# Designing an antibody against an actinomycete transcriptional regulator

The target, a predicted transcriptional regulator from Actinomycetes or one domain of it: MGIGELSARTGVSARSLRYYEEQGLLFPGRTPAGHRRYSSDAAVRVLLVQRLFAAGLGSTEIAPLLPWLLGGSDGRAEGIESLRAHRRELEGRIMRLRDTAEILDEVLEEHAAS

The starting antibody Fv, numbered sequentially along each chain: VH: QVQLVQSGAEVKKPGASVKVSCKASGYNFSKYELSWVRQAPGQGIEWMGWIFPLFDYTNYAQKVQGRVTMTTDRSTSTAYMDLRSLRSDDTAVYYCARDSGGYDSSSDDATWFDVWGQGTTVTVSS VL: DVVMTQSPLSLPVTLGQPASISCRSSQSLLEDDGTNSLNWFQQRPGQSPRRLIYKASNRASGVPDRFSGSGSGTDFTLKISRVEAEDVGFYYCMQSLQLPLTFGGGTKVEIK

The predicted pose of the binder on its target:
């Protein structure tokens, strides 16, 4: 399929799809005439990449996960640990944001009571 | 064999909601996008959106954005389309259709709507 | 949105004679892979649509070879070389280049 149809199947813009290619997350093939062509499984790969970005992973963290997550077994233990480490990092950010929100609540109580 | 079997006909009043089901069999439900389309009496076909069941990702046509919710139940291989705030111009036959190009497709070409449900008539009248 | 315009709206045909249906898009459907994102569907009376043609010219599995698609860019044609009684119904083109997916208004084929 071409980039337009891949965009239609994923809801991801053509600009973002080219970015995924630049980041090593998406690998188009070529027709005999040299045109860019995506395989039928490209849509699932794109949707998985989009999901991992939404989870806060960067492209360098996502790339090594894709072979395992797309059905391989290579790197499963490393992949699981990478995701768990990221989850712990996110929990730390949640705790810091909660502490920040508590400070704001104190400021509001100090000044909004008038 | 690949099949999509939809729920039965519905009669609704303006302002109500309708939820149409589409039960899939014979393929890996989670790895194929499923579209919903509708056809008003004597009219052409209108695409409403698709859902990707593995991640519950959706894409809705702008015309129905805000009134439609598409969901799935992967344990029963069933997709649902919920259309709210019904109007008389929502009277149509509603179809689910599979979007070929999924992760485990044996076809080398991505195609749209290779399998269709039988349709569900929704009538909205006072 | 890509606007799809079909003609004719009604096409009465004699059994055994050819039929031709035109579809025009408001923008080019030619992809960067050299294919056209144009599809044809058949809807027989009382039935769900079924796929006939994909990528402008490829017949879907189980479709008789009397059906053929042609065209590129903005102008496309579905041909039936010899119309049979079972070919009665509605025919729709659909573009799959971009969301929302859009259909032509349909062409009714009937035996005169």

All structures and changes in binding here come from computation, not experiment.

## Around the target's helices

Problem 1. How does heavy-chain Tyr57→Arg + Ser107→Tyr compare with the starting design?

Solution. Predicted binding is weaker. In CDR-H2, Tyr57 lies against target Leu47, Gln50 and Arg51 and hydrogen-bonds to the Arg51 backbone. Arginine gives up Arg51, bonding instead to target Gln50 and the Thr10 backbone. In CDR-H3, Tyr107 gains packing on target Arg37, Tyr38 and Ser39, but heavy-chain Thr111 loses its backbone bond to target Arg9. Either mutation could be responsible, and the starting design remains the current lead.

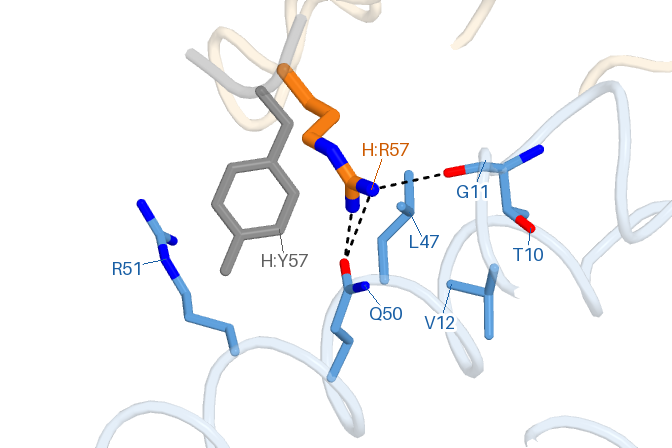
Heavy-chain Tyr57→Arg near target Thr10, Leu47, Gln50 and Arg51, with the old side chain gray, the new one orange and target residues blue. Dashes in these pictures mark polar contacts in a single prediction; only those that persist from model to model count as bonds in the text.

Problem 2. What follows from light-chain Glu31→Asn + Leu97→Tyr?

Solution. Predicted affinity falls sharply, and no reliable complex emerges. In the current lead, Glu31 of CDR-L1 accepts hydrogen bonds from the backbone of target Gly4 and Glu5, near the start of a helix, where negative charge is generally welcome. Leu97 of CDR-L3 only grazes that helix. Lost charge or added bulk could explain the fall.

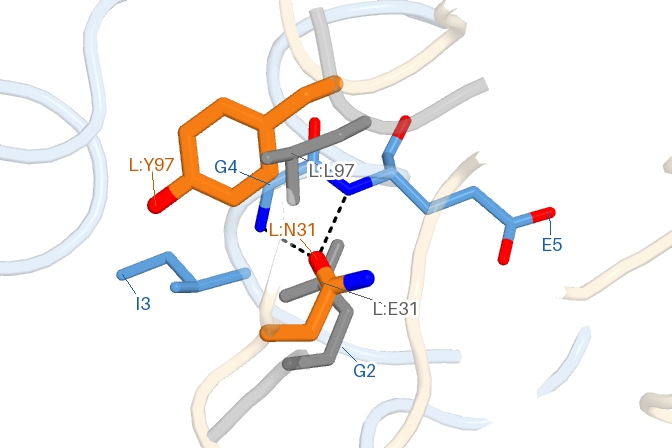
Light-chain Glu31→Asn + Leu97→Tyr beside target Gly2, Ile3, Gly4 and Glu5.

Problem 3. What does heavy-chain Trp112→Tyr do?

Solution. The design ranks far worse and cannot be placed confidently. Trp112 of CDR-H3 hydrogen-bonds to target Glu5 while resting on Ala8 and Arg9. Tyrosine's smaller ring and differently placed donor probably cannot do both jobs.

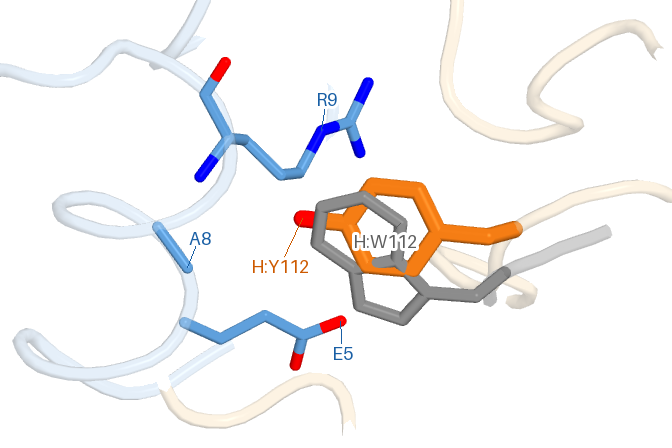
Heavy-chain Trp112→Tyr with target Glu5, Ala8 and Arg9.

## The CDR-L1 aspartates and the first two heavy-chain loops

Problem 4. How does heavy-chain Phe55→Ile + light-chain Asp33→Asn fare?

Solution. Predicted binding is much weaker, with no dependable pose. Phe55 of CDR-H2 covers target Leu47, Leu48 and Arg51, a surface suited to a broad ring. Asp33 sits against target Met1, Gly2 and Arg37 and bonds to the Gly2 backbone. The ring and the charge go together, so their effects cannot be separated.

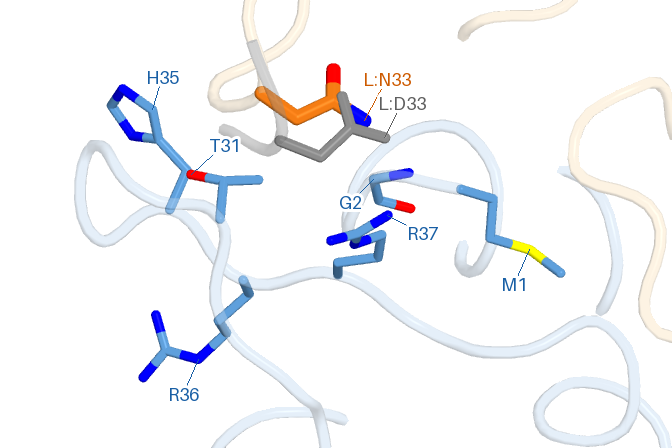
Light-chain Asp33→Asn near target Met1, Gly2, Arg36 and Arg37.

Problem 5. What about heavy-chain Glu33→Asp + light-chain Asp33→Leu?

Solution. This pair ranks far worse, its placement uncertain. Heavy-chain Glu33 of CDR-H1 touches target Arg9, and aspartate shortens its reach. The light-chain leucine has no side-chain oxygen to bond to target Gly2. Losing light-chain Asp33 is common to this trial and the previous one, which suggests, without proving, that it matters.

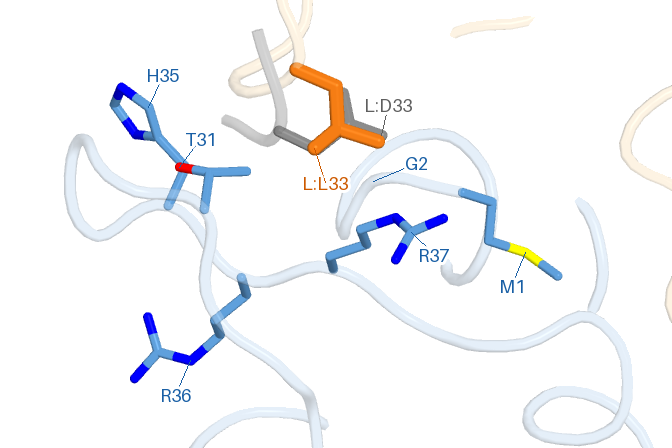
Light-chain Asp33→Leu near target Met1, Gly2, Arg36 and Arg37.

Problem 6. What happens with light-chain Asp32→Asn alone?

Solution. Predicted affinity drops steeply, leaving no trustworthy pose. Asp32 forms a salt bridge with target Arg36 and a hydrogen bond to the Ile3 backbone. Asparagine is nearly the same shape but neutral, so the charge is probably what counts.

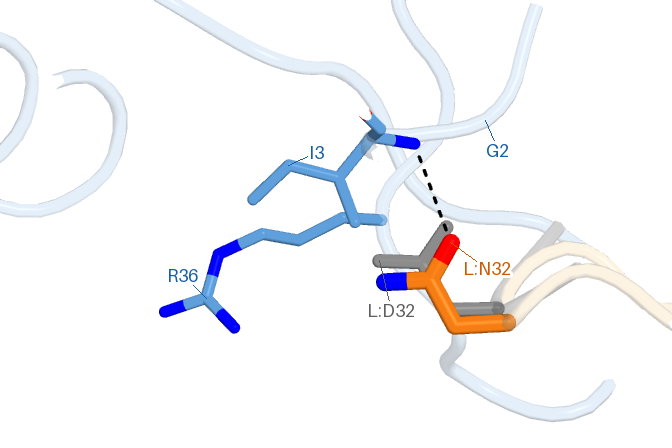
Light-chain Asp32→Asn with target Gly2, Ile3 and Arg36.

Problem 7. Where does heavy-chain Glu33→Tyr + light-chain Asp32→Leu rank?

Solution. It ranks far worse, again without a credible complex. Leucine, like asparagine, cannot form the salt bridge to target Arg36. That may be explanation enough, so little is learned about tyrosine beside target Arg9.

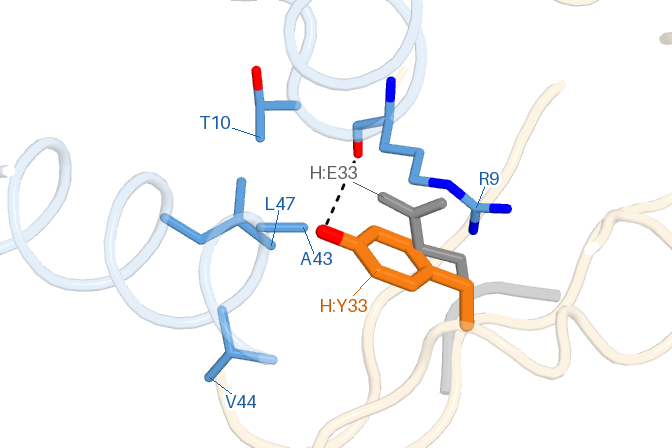
Heavy-chain Glu33→Tyr near target Arg9, Thr10, Val44 and Leu47.

## CDR-H3, CDR-L3 and the surface near Arg9

Problem 8. What is the effect of heavy-chain Tyr103→His?

Solution. Predicted binding weakens. Tyr103 of CDR-H3 leans on target Val44 and hydrogen-bonds to the Leu70 backbone. Histidine keeps Val44 and adds contact with target Asp41 but loses the bond, perhaps because it is shorter. Light-chain Asp33 also slips away from target Met1.

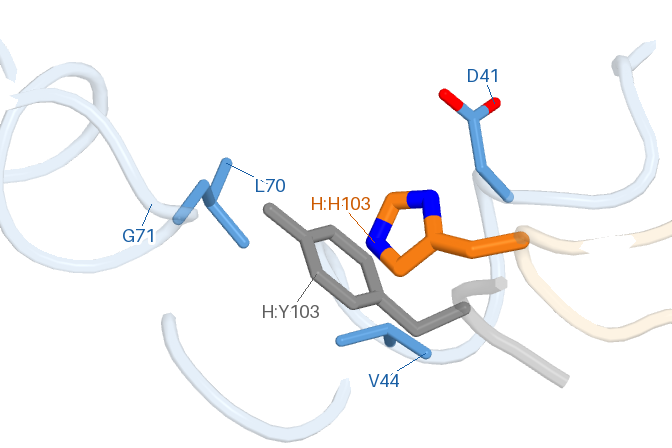
Heavy-chain Tyr103→His with target Asp41, Val44 and Leu70.

Problem 9. How does light-chain Leu97→Gln compare?

Solution. Predicted affinity rises, and this becomes the current lead. Like leucine, glutamine only brushes target Gly4, Glu5 and Ala8, so its own contacts do not explain the gain. Light-chain Glu31 acquires a hydrogen bond to the target Ile3 backbone, hinting at an indirect effect on CDR-L1.

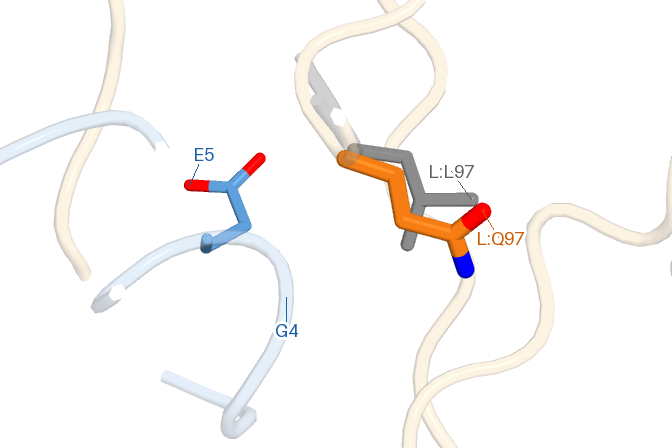
Light-chain Leu97→Gln near target Gly4 and Glu5.

Problem 10. What comes of adding heavy-chain Glu33→Ser + Ala110→Pro?

Solution. The design ranks better, and both mutations join the current lead. Glu33, which by now forms a salt bridge with target Arg9, gives way to a serine with no lasting target contact. Pro110 rests on target Met1 just as alanine does. The contacts leave the gain unexplained. Proline may stiffen CDR-H3, but neither mutation is tested alone.

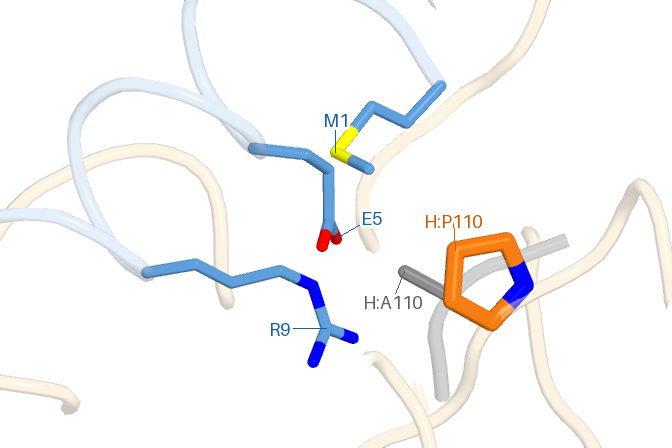
Heavy-chain Ala110→Pro with target Met1, Glu5 and Arg9.

## Along the target's first helix

Problem 11. How does the current lead respond to light-chain Gly34→Gln + Ser37→Arg?

Solution. Predicted binding is far weaker, and the pose becomes unreliable. In CDR-L1, Gly34 lightly touches target His35, while Ser37 hydrogen-bonds to target Glu5. Arginine complements that glutamate in charge but may be too long for the space. Replacing glycine could also strain the loop.

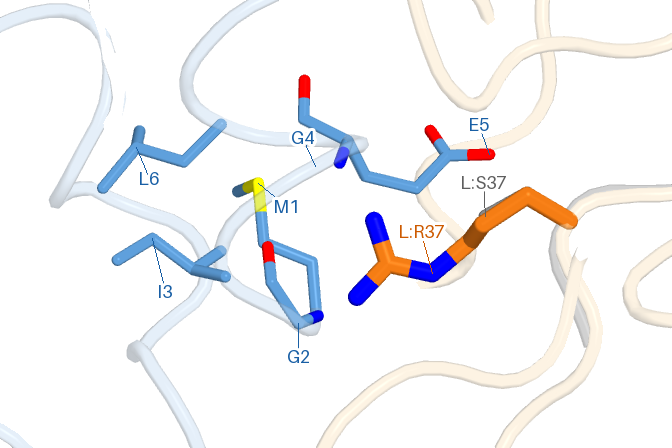
Light-chain Ser37→Arg, laid onto the earlier design's pose, beside target Met1 through Leu6.

Problem 12. What does light-chain Glu31→Asp + Asp33→Trp give?

Solution. Predicted affinity falls a long way, with no convincing placement. Glu31 bonds to the backbone of target Ile3, Gly4 and Glu5, and aspartate retains its charge. Asp33 bonds to target Gly2 and now also, backbone to backbone, to Arg36. A bulky, neutral tryptophan is the likelier cause, though this pair cannot settle it.

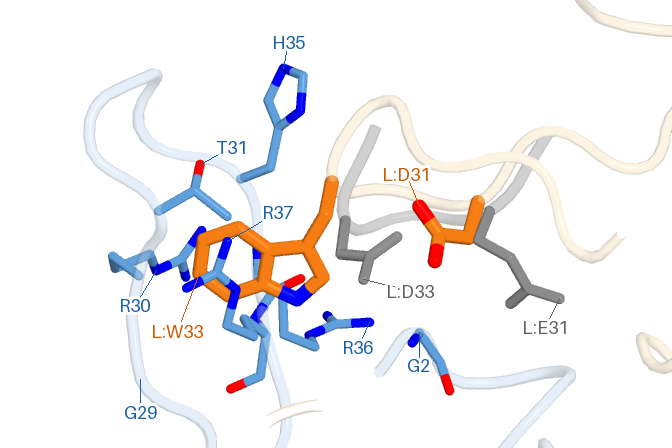
Light-chain Glu31→Asp + Asp33→Trp, laid onto the earlier design's pose, near target Gly2, His35, Arg36 and Arg37.

Problem 13. What is the result of light-chain Leu99→Tyr?

Solution. The variant ranks far worse and finds no well-defined pose. Leu99 of CDR-L3 sits against target Ala8, and tyrosine's larger ring probably crowds the helix there.

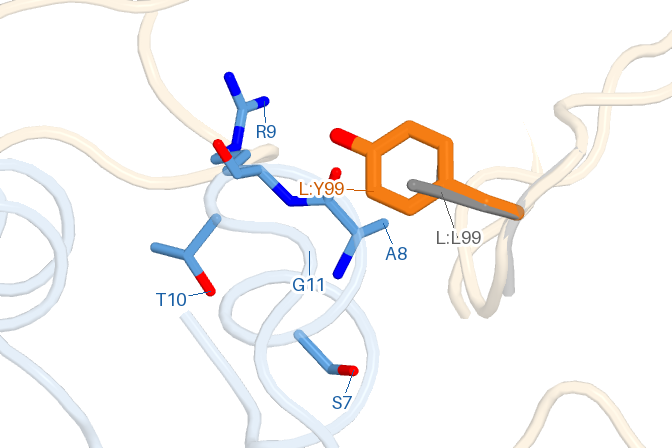
Light-chain Leu99→Tyr, laid onto the earlier design's pose, beside target Ser7 through Gly11.

Problem 14. How does heavy-chain Ser33→Asn + light-chain Glu31→Asp fare?

Solution. Predicted binding is about the same, so the current lead stays. Asn33 adds a hydrogen bond to the target Arg9 backbone. Asp31 keeps the bonds to target Ile3, Gly4 and Glu5 but loses packing on Gly4, and light-chain Asp33 loses its backbone bond to target Arg36. Gains and losses may cancel. Asp31 appears tolerable, which points further toward tryptophan as the trouble in trial 12.

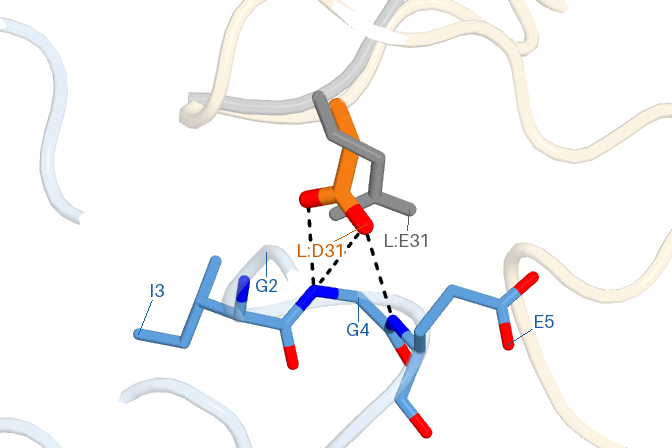
Light-chain Glu31→Asp with target Gly2, Ile3, Gly4 and Glu5.

## The whole interface

The best design comes from trial 10 and carries heavy-chain Glu33→Ser + Ala110→Pro + light-chain Leu97→Gln. Its predicted binding is far stronger than the starting design's, with moderate confidence in the modelled interface.

Its sequence: VH: QVQLVQSGAEVKKPGASVKVSCKASGYNFSKYSLSWVRQAPGQGIEWMGWIFPLFDYTNYAQKVQGRVTMTTDRSTSTAYMDLRSLRSDDTAVYYCARDSGGYDSSSDDPTWFDVWGQGTTVTVSS VL: DVVMTQSPLSLPVTLGQPASISCRSSQSLLEDDGTNSLNWFQQRPGQSPRRLIYKASNRASGVPDRFSGSGSGTDFTLKISRVEAEDVGFYYCMQSQQLPLTFGGGTKVEIK

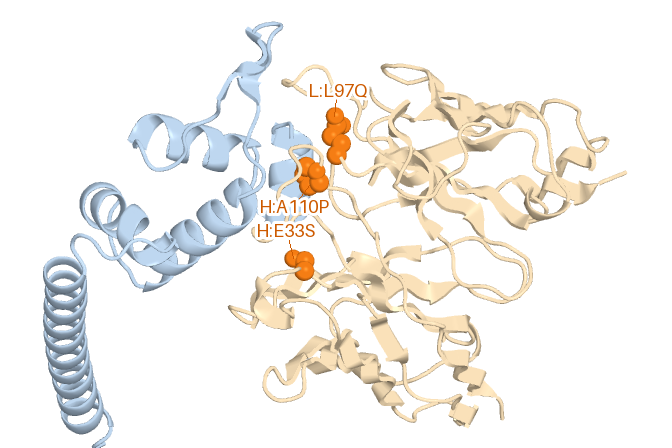
The final complex, with the target pale blue, the antibody pale orange and side chains that differ from the start as orange spheres.

The predictions favor acidic side chains at light-chain positions 31 to 33, facing the start of the target's first helix and its Arg36 and Arg37. The evidence is clearest for Asp32, while position 31 appears to accept glutamate or aspartate.

Along that helix, they favor heavy-chain Trp112 against target Glu5, Ala8 and Arg9, light-chain Leu99 on Ala8 and, less certainly, a small hydrogen-bonding light-chain Ser37 at Glu5. Heavy-chain Trp50 also contacts this helix but is untested. Over target Val44, Leu47, Leu48 and Arg51, they favor aromatic rings at heavy-chain Tyr103 and, on evidence from paired mutations only, Phe55 and Tyr57.

The predicted gains come at the margins, from light-chain Gln97 and from heavy-chain Ser33 together with Pro110. The changes to avoid are neutralizing the CDR-L1 acids, shrinking the contacting aromatics and adding bulk where the light chain lies close against the first helix.